Student: The target is an OmpR/PhoB-type domain-containing protein from the Rhizobium/Agrobacterium group.

Target sequence: MKKSITPAPVFLKFTGYMIQDFEMFESLDGVLLLGLYHLTKKERNELNTFLASLLRSDISDRLIGDLWNTSNAEFGAEGKGIRWLLNRTVELIEGDDGTDGYYLRRS

Starting antibody Fv, numbered sequentially along each chain: VH: QVQLEQSGAEVKKPGSSVKVSCKASGPSYGKIIFSWVRQAPGQGLEWMGRIMVNNGNTNYAQKFQGRVTFTADKSTATSYMELRSLKSEDTAVYYCARRESSFSGGDADVWGLGTTVTVSS VL: DIVMTQSPLSLPVIPGEPASISCRSSQSLQDILGYTLLDWYLQKPGQSPQLLIYLVSKRFSGVPDRFSGSGSGTDFTLTISRVEAEDVGVYYCLQKTLEHLYTFGGGTKLEIK

Tutor: The structures and binding effects discussed here are all predictions, not measurements.

Student: Are VL L33R and VL L37I worth making together?

Tutor: Probably, yes. A gain in binding is predicted. In CDR-L1, VL Arg33 keeps the leucine's contacts with the target's Leu34 and Tyr37 and adds target Leu33; arginine's long stem can lie against nonpolar side chains. VL Ile37 holds target Met24 but loses Ile19. Neither edit can take sole credit, and both enter the running best.

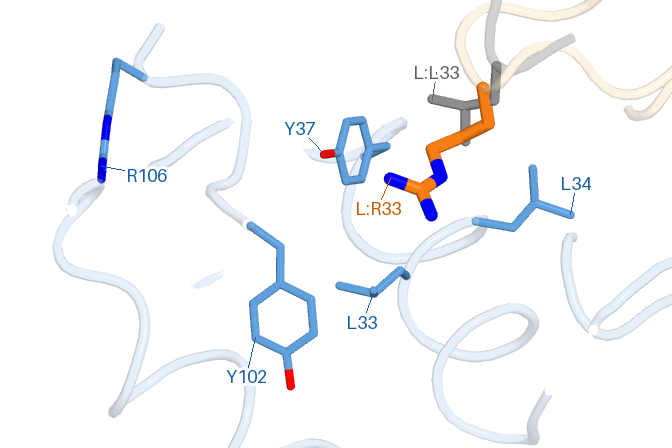
VL L33R near target Leu33, Leu34 and Tyr37, with the old side chain gray, the new one orange and target residues blue. In every panel, a dashed line is a polar contact in that particular model; the text goes by what most predictions agree on, which may be fewer bonds.

Student: How does VL D31V stack up against the running best?

Tutor: Roughly level in predicted binding, so it is not kept. VL Asp31 only grazes the target's Leu34 and His38, and valine grazes just Leu34. The charge seems to contribute little at this edge.

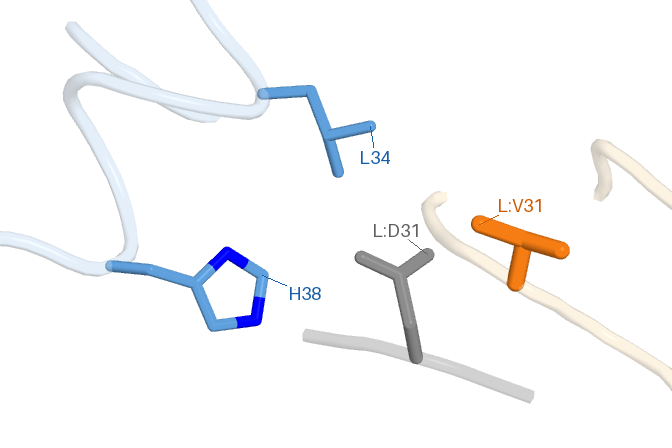
VL D31V with target Leu34 and His38.

Student: Choose one label for VL Y35R: beneficial, detrimental or neutral.

Tutor: Neutral, by prediction. VL Tyr35 rests against the target's Met24, Phe25 and Leu34, and arginine retains the first two. Its stem may replace enough of the ring's surface to break even. Tyrosine stays.

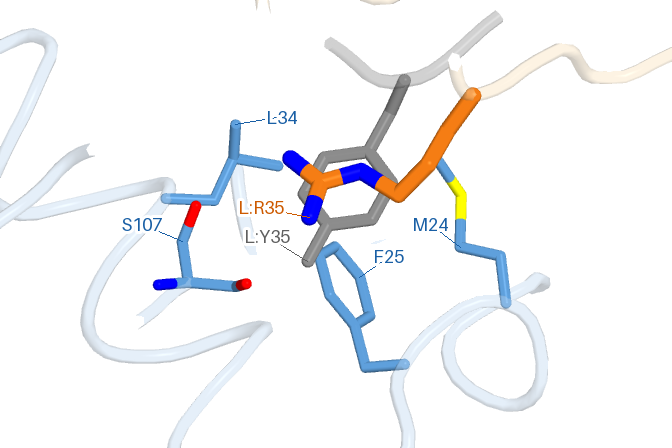
VL Y35R with target Met24, Phe25 and Leu34.

Student: Is the interaction likely to be reinforced by VL I32V with VL Y35M?

Tutor: No, it is predicted to stay as is, and neither edit is kept. VL Val32 preserves the isoleucine's contact with target Tyr37 and adds Leu104. VL Met35 covers the same target residues as tyrosine, again suggesting that this patch does not require an aromatic partner.

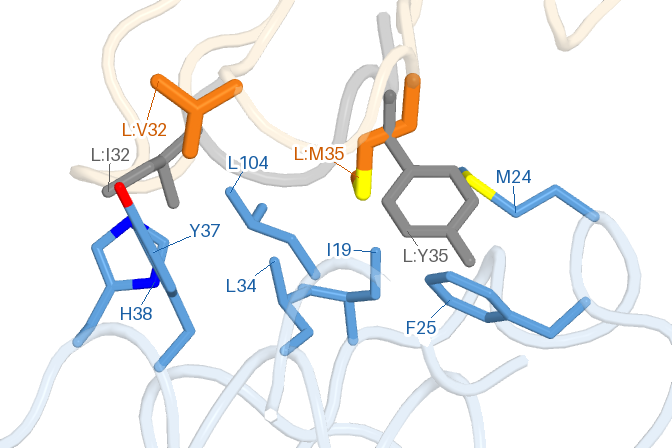
VL I32V and VL Y35M with target Met24, Phe25, Leu34, Tyr37 and Leu104.

Student: Predict the consequence of VH G30S for target engagement.

Tutor: Stronger engagement is expected, and the edit joins the running best. In CDR-H1, glycine brushes the target's Gly76, whereas serine brushes its Gln20 and Glu74. Next door, VH Lys31 gains a hydrogen bond to target Ser71. The VH Ser101 backbone gains one to target Gln20, and VH Asp107 no longer sits near the like charge of target Glu23. Serine is less flexible than glycine, so it may act by settling the loops.

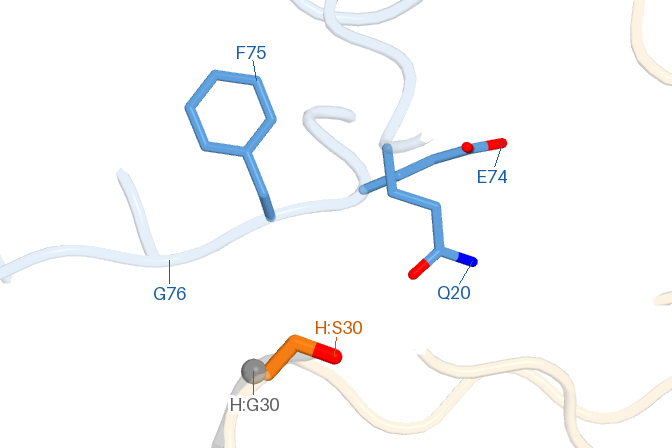
VH G30S with target Gln20, Glu74 and Gly76.

Student: Is a mutant with VH S30E, VL R33E, VL Y54D and VL Y102W likely to hurt the interaction?

Tutor: Yes, a large loss is predicted, so all four are dropped. The framework residue VL Tyr54 lies against target Glu23 and hydrogen-bonds to it. Aspartate instead puts a negative charge near the target's Asp21 and Glu23, a plausible source of repulsion, though it is not tested alone. VL Glu33 trades target Leu34 for Tyr37 and Arg105, VH Glu30 settles on target Gly76 and Ala77, and VL Trp102 loses a faint contact with target Glu74.

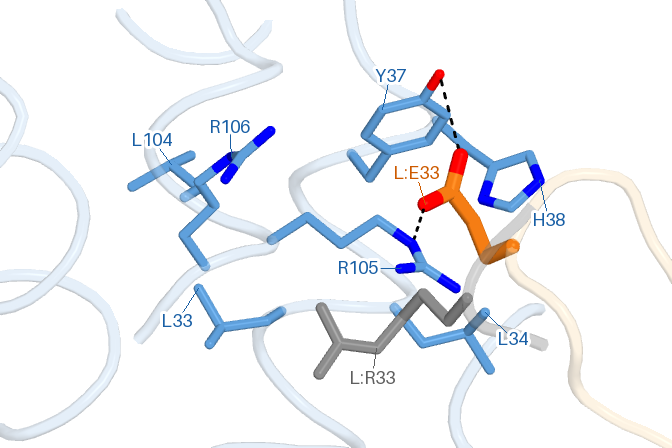
VL R33E with target Leu34, Tyr37 and Arg105.

Student: What about VL D31N? Is it worth it?

Tutor: Probably not; binding is predicted to fall, so aspartate stays. A light touch on target Leu34 disappears, as do hydrogen bonds from VH Lys31 to target Ser71 and from VH Ser101 to target Gln20. Losing the charge is an unlikely cause, since valine is tolerated here. The local contacts don't explain the drop.

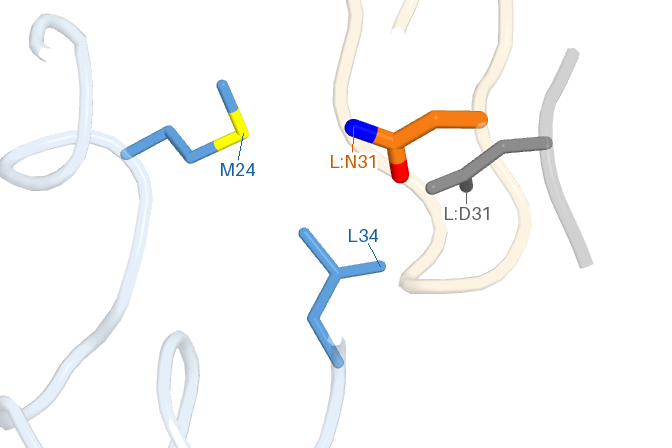
VL D31N with target Met24 and Leu34.

Student: How does the mutant with VH K31I and VH S101N compare with the running best?

Tutor: Far behind it in predicted binding, and it is set aside. VH Lys31 hydrogen-bonds to the target backbone at Trp68, Asn69, Ser71 and Ala73, around a helix end where exposed carbonyls suit a positive amine. Isoleucine still lies against this region but cannot make those bonds. VH Asn101, like serine, touches and hydrogen-bonds to target Gln20, so losing the lysine is the likelier cause, although the edits are not separated.

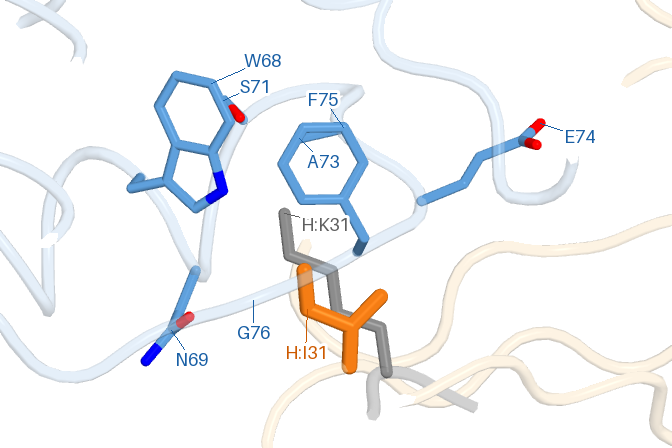
VH K31I with target Trp68, Asn69, Ser71 and Ala73.

Student: Is VL Y54T with VL L98G beneficial, detrimental or neutral?

Tutor: Strongly detrimental, the predictions say, so neither is kept. VL Thr54 gives up the tyrosine's hydrogen bond and packing with target Glu23 and only skims Asp21. In CDR-L3, VL Leu98 sits against the target's Tyr17 and Leu34, while glycine makes no lasting contact. Either loss could matter.

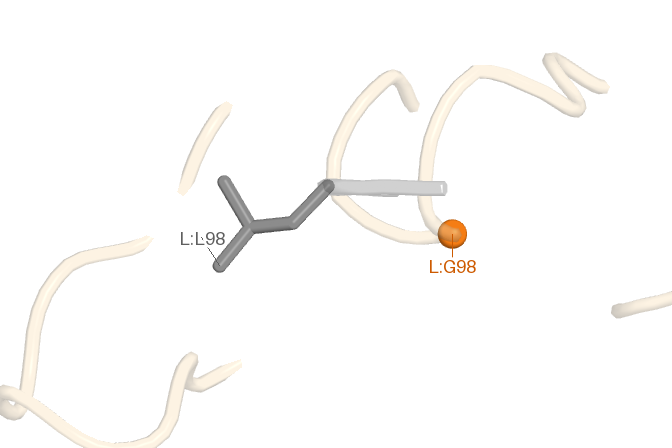
VL L98G, with the old binder laid onto the new pose and no target residue close enough to draw.

Student: Would VH M52I, VH F103I, VH A108S and VL D31V together reinforce the interaction?

Tutor: Yes, reinforcement is predicted, and all four enter the running best. In CDR-H3, VH Ile103 keeps the phenylalanine's contacts with target Phe22, Leu28 and Phe75, adding Ala77, Leu85 and a backbone-to-backbone hydrogen bond with Gly76. It may fit this hydrophobic pocket more easily, but phenylalanine makes those same contacts in the starting design. VH Ile52 touches target Asn72 as methionine does, VH position 108 has no stable contact either way, and VL Val31 remains peripheral. The credit belongs to the set.

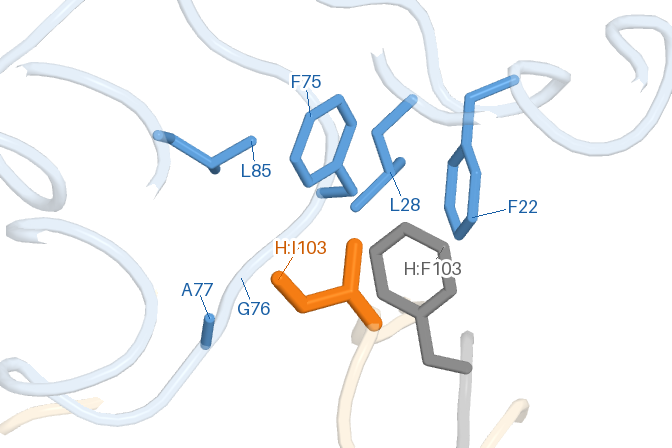
VH F103I with target Phe22, Leu28, Phe75, Gly76, Ala77 and Leu85.

Student: What does VL L29M do to target engagement?

Tutor: No change is expected. Neither leucine nor methionine makes a lasting target contact from this CDR-L1 position, and both are nonpolar. Leucine stays.

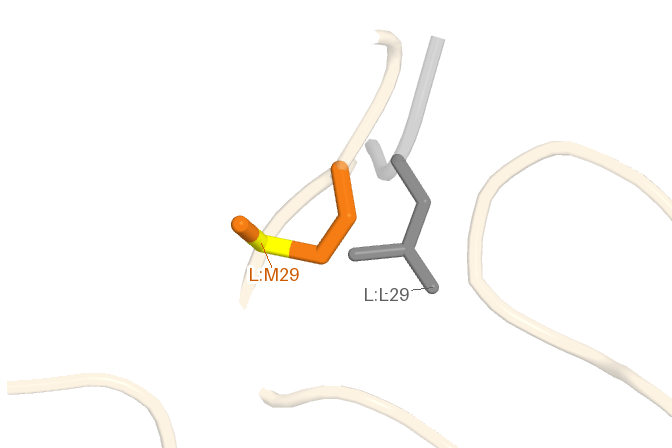
VL L29M, with no target residue close enough to draw.

Student: Is VL T36V likely to hurt the interaction?

Tutor: No, the modelled interaction stays about the same. Valine swaps threonine's hydroxyl for a methyl, keeping the shape, and neither residue steadily engages the target. The edit is not kept.

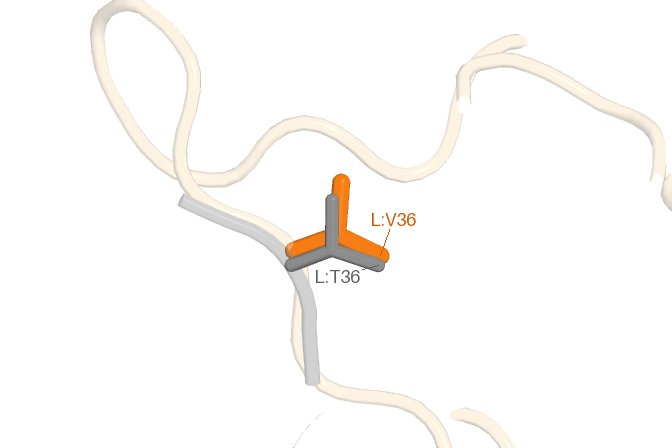
VL T36V, with no target residue near enough to show.

Student: Is VH N54S worth making?

Tutor: Not for binding; no change is expected, so asparagine remains. From CDR-H2, both residues touch target Asn69 and hydrogen-bond to its backbone. The smaller polar side chain appears to do the same job.

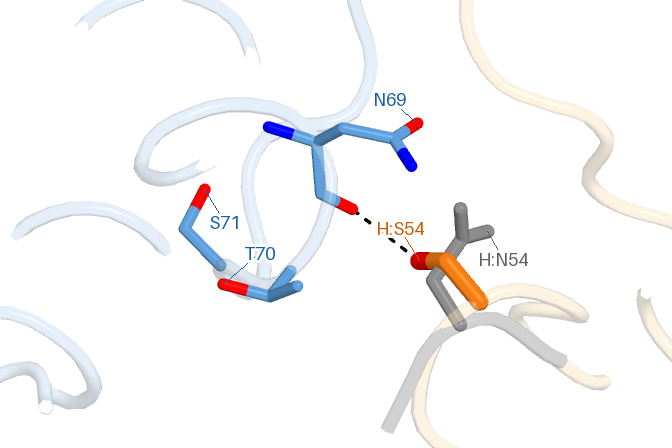
VH N54S with target Asn69, Thr70 and Ser71.

Student: How does a mutant with VH R99K, VL Y54F, VL L55S and VL L98S stack up?

Tutor: Behind the running best in predicted binding, so it is dropped. VH Lys99 keeps the arginine's contacts with target Gln20 and adds a salt bridge to Asp21. However, VL Phe54 lacks the hydroxyl that bonds to target Glu23. VL Ser55 only skims target Asp21 and Met24, where leucine presses against both and Glu23. VL Ser98 keeps target Leu34 but trades Ile19 for Tyr17. The VL losses plausibly outweigh the new salt bridge.

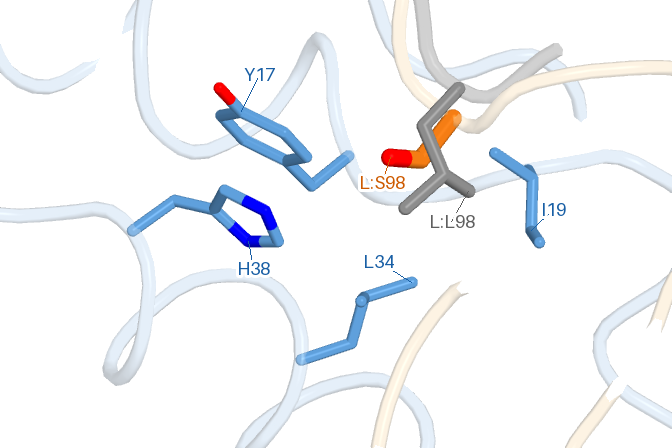
VL L98S with target Tyr17, Ile19 and Leu34.

Student: Which design is best overall?

Tutor: The one carrying VH G30S, M52I, F103I and A108S with VL D31V, L33R and L37I. It is predicted to bind far better than the start, with a confidently modelled interface.

Final design: VH: QVQLEQSGAEVKKPGSSVKVSCKASGPSYSKIIFSWVRQAPGQGLEWMGRIIVNNGNTNYAQKFQGRVTFTADKSTATSYMELRSLKSEDTAVYYCARRESSISGGDSDVWGLGTTVTVSS VL: DIVMTQSPLSLPVIPGEPASISCRSSQSLQVIRGYTILDWYLQKPGQSPQLLIYLVSKRFSGVPDRFSGSGSGTDFTLTISRVEAEDVGVYYCLQKTLEHLYTFGGGTKLEIK

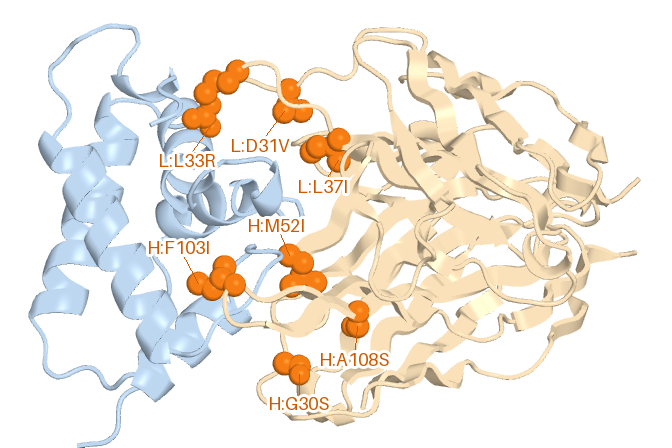
The final complex, with the target pale blue, the binder pale orange and side chains that differ from the start as orange spheres.

Student: So what does this target want from a binder?

Tutor: On VH, the predictions favor Lys31 to bond with the target backbone between Trp68 and Ala73, with VH Ser30 beside it. A hydrophobic side chain at VH 103 fills the pocket around target Phe22, Leu28 and Phe75, and a small hydrogen-bonding one suffices at VH 54. VH Arg50 and VL Lys96 form salt bridges with target Glu74 and Asp21 respectively, though no mutant tests them.

On VL, the favored designs have Tyr54 bonding to target Glu23 and leucines at VL 55 and 98 covering target Met24 and Leu34. VL Arg33 ends up against target Phe25 and Leu104, with hydrogen bonds to nearby backbone, while VL 35 accepts several large side chains.

The predictions argue against negative charge near target Asp21 and Glu23, a nonpolar residue at VH 31, and shrinking VL 54, 55 or 98, though these warnings all come from combined edits. Asparagine at VL 31 is disfavored on its own.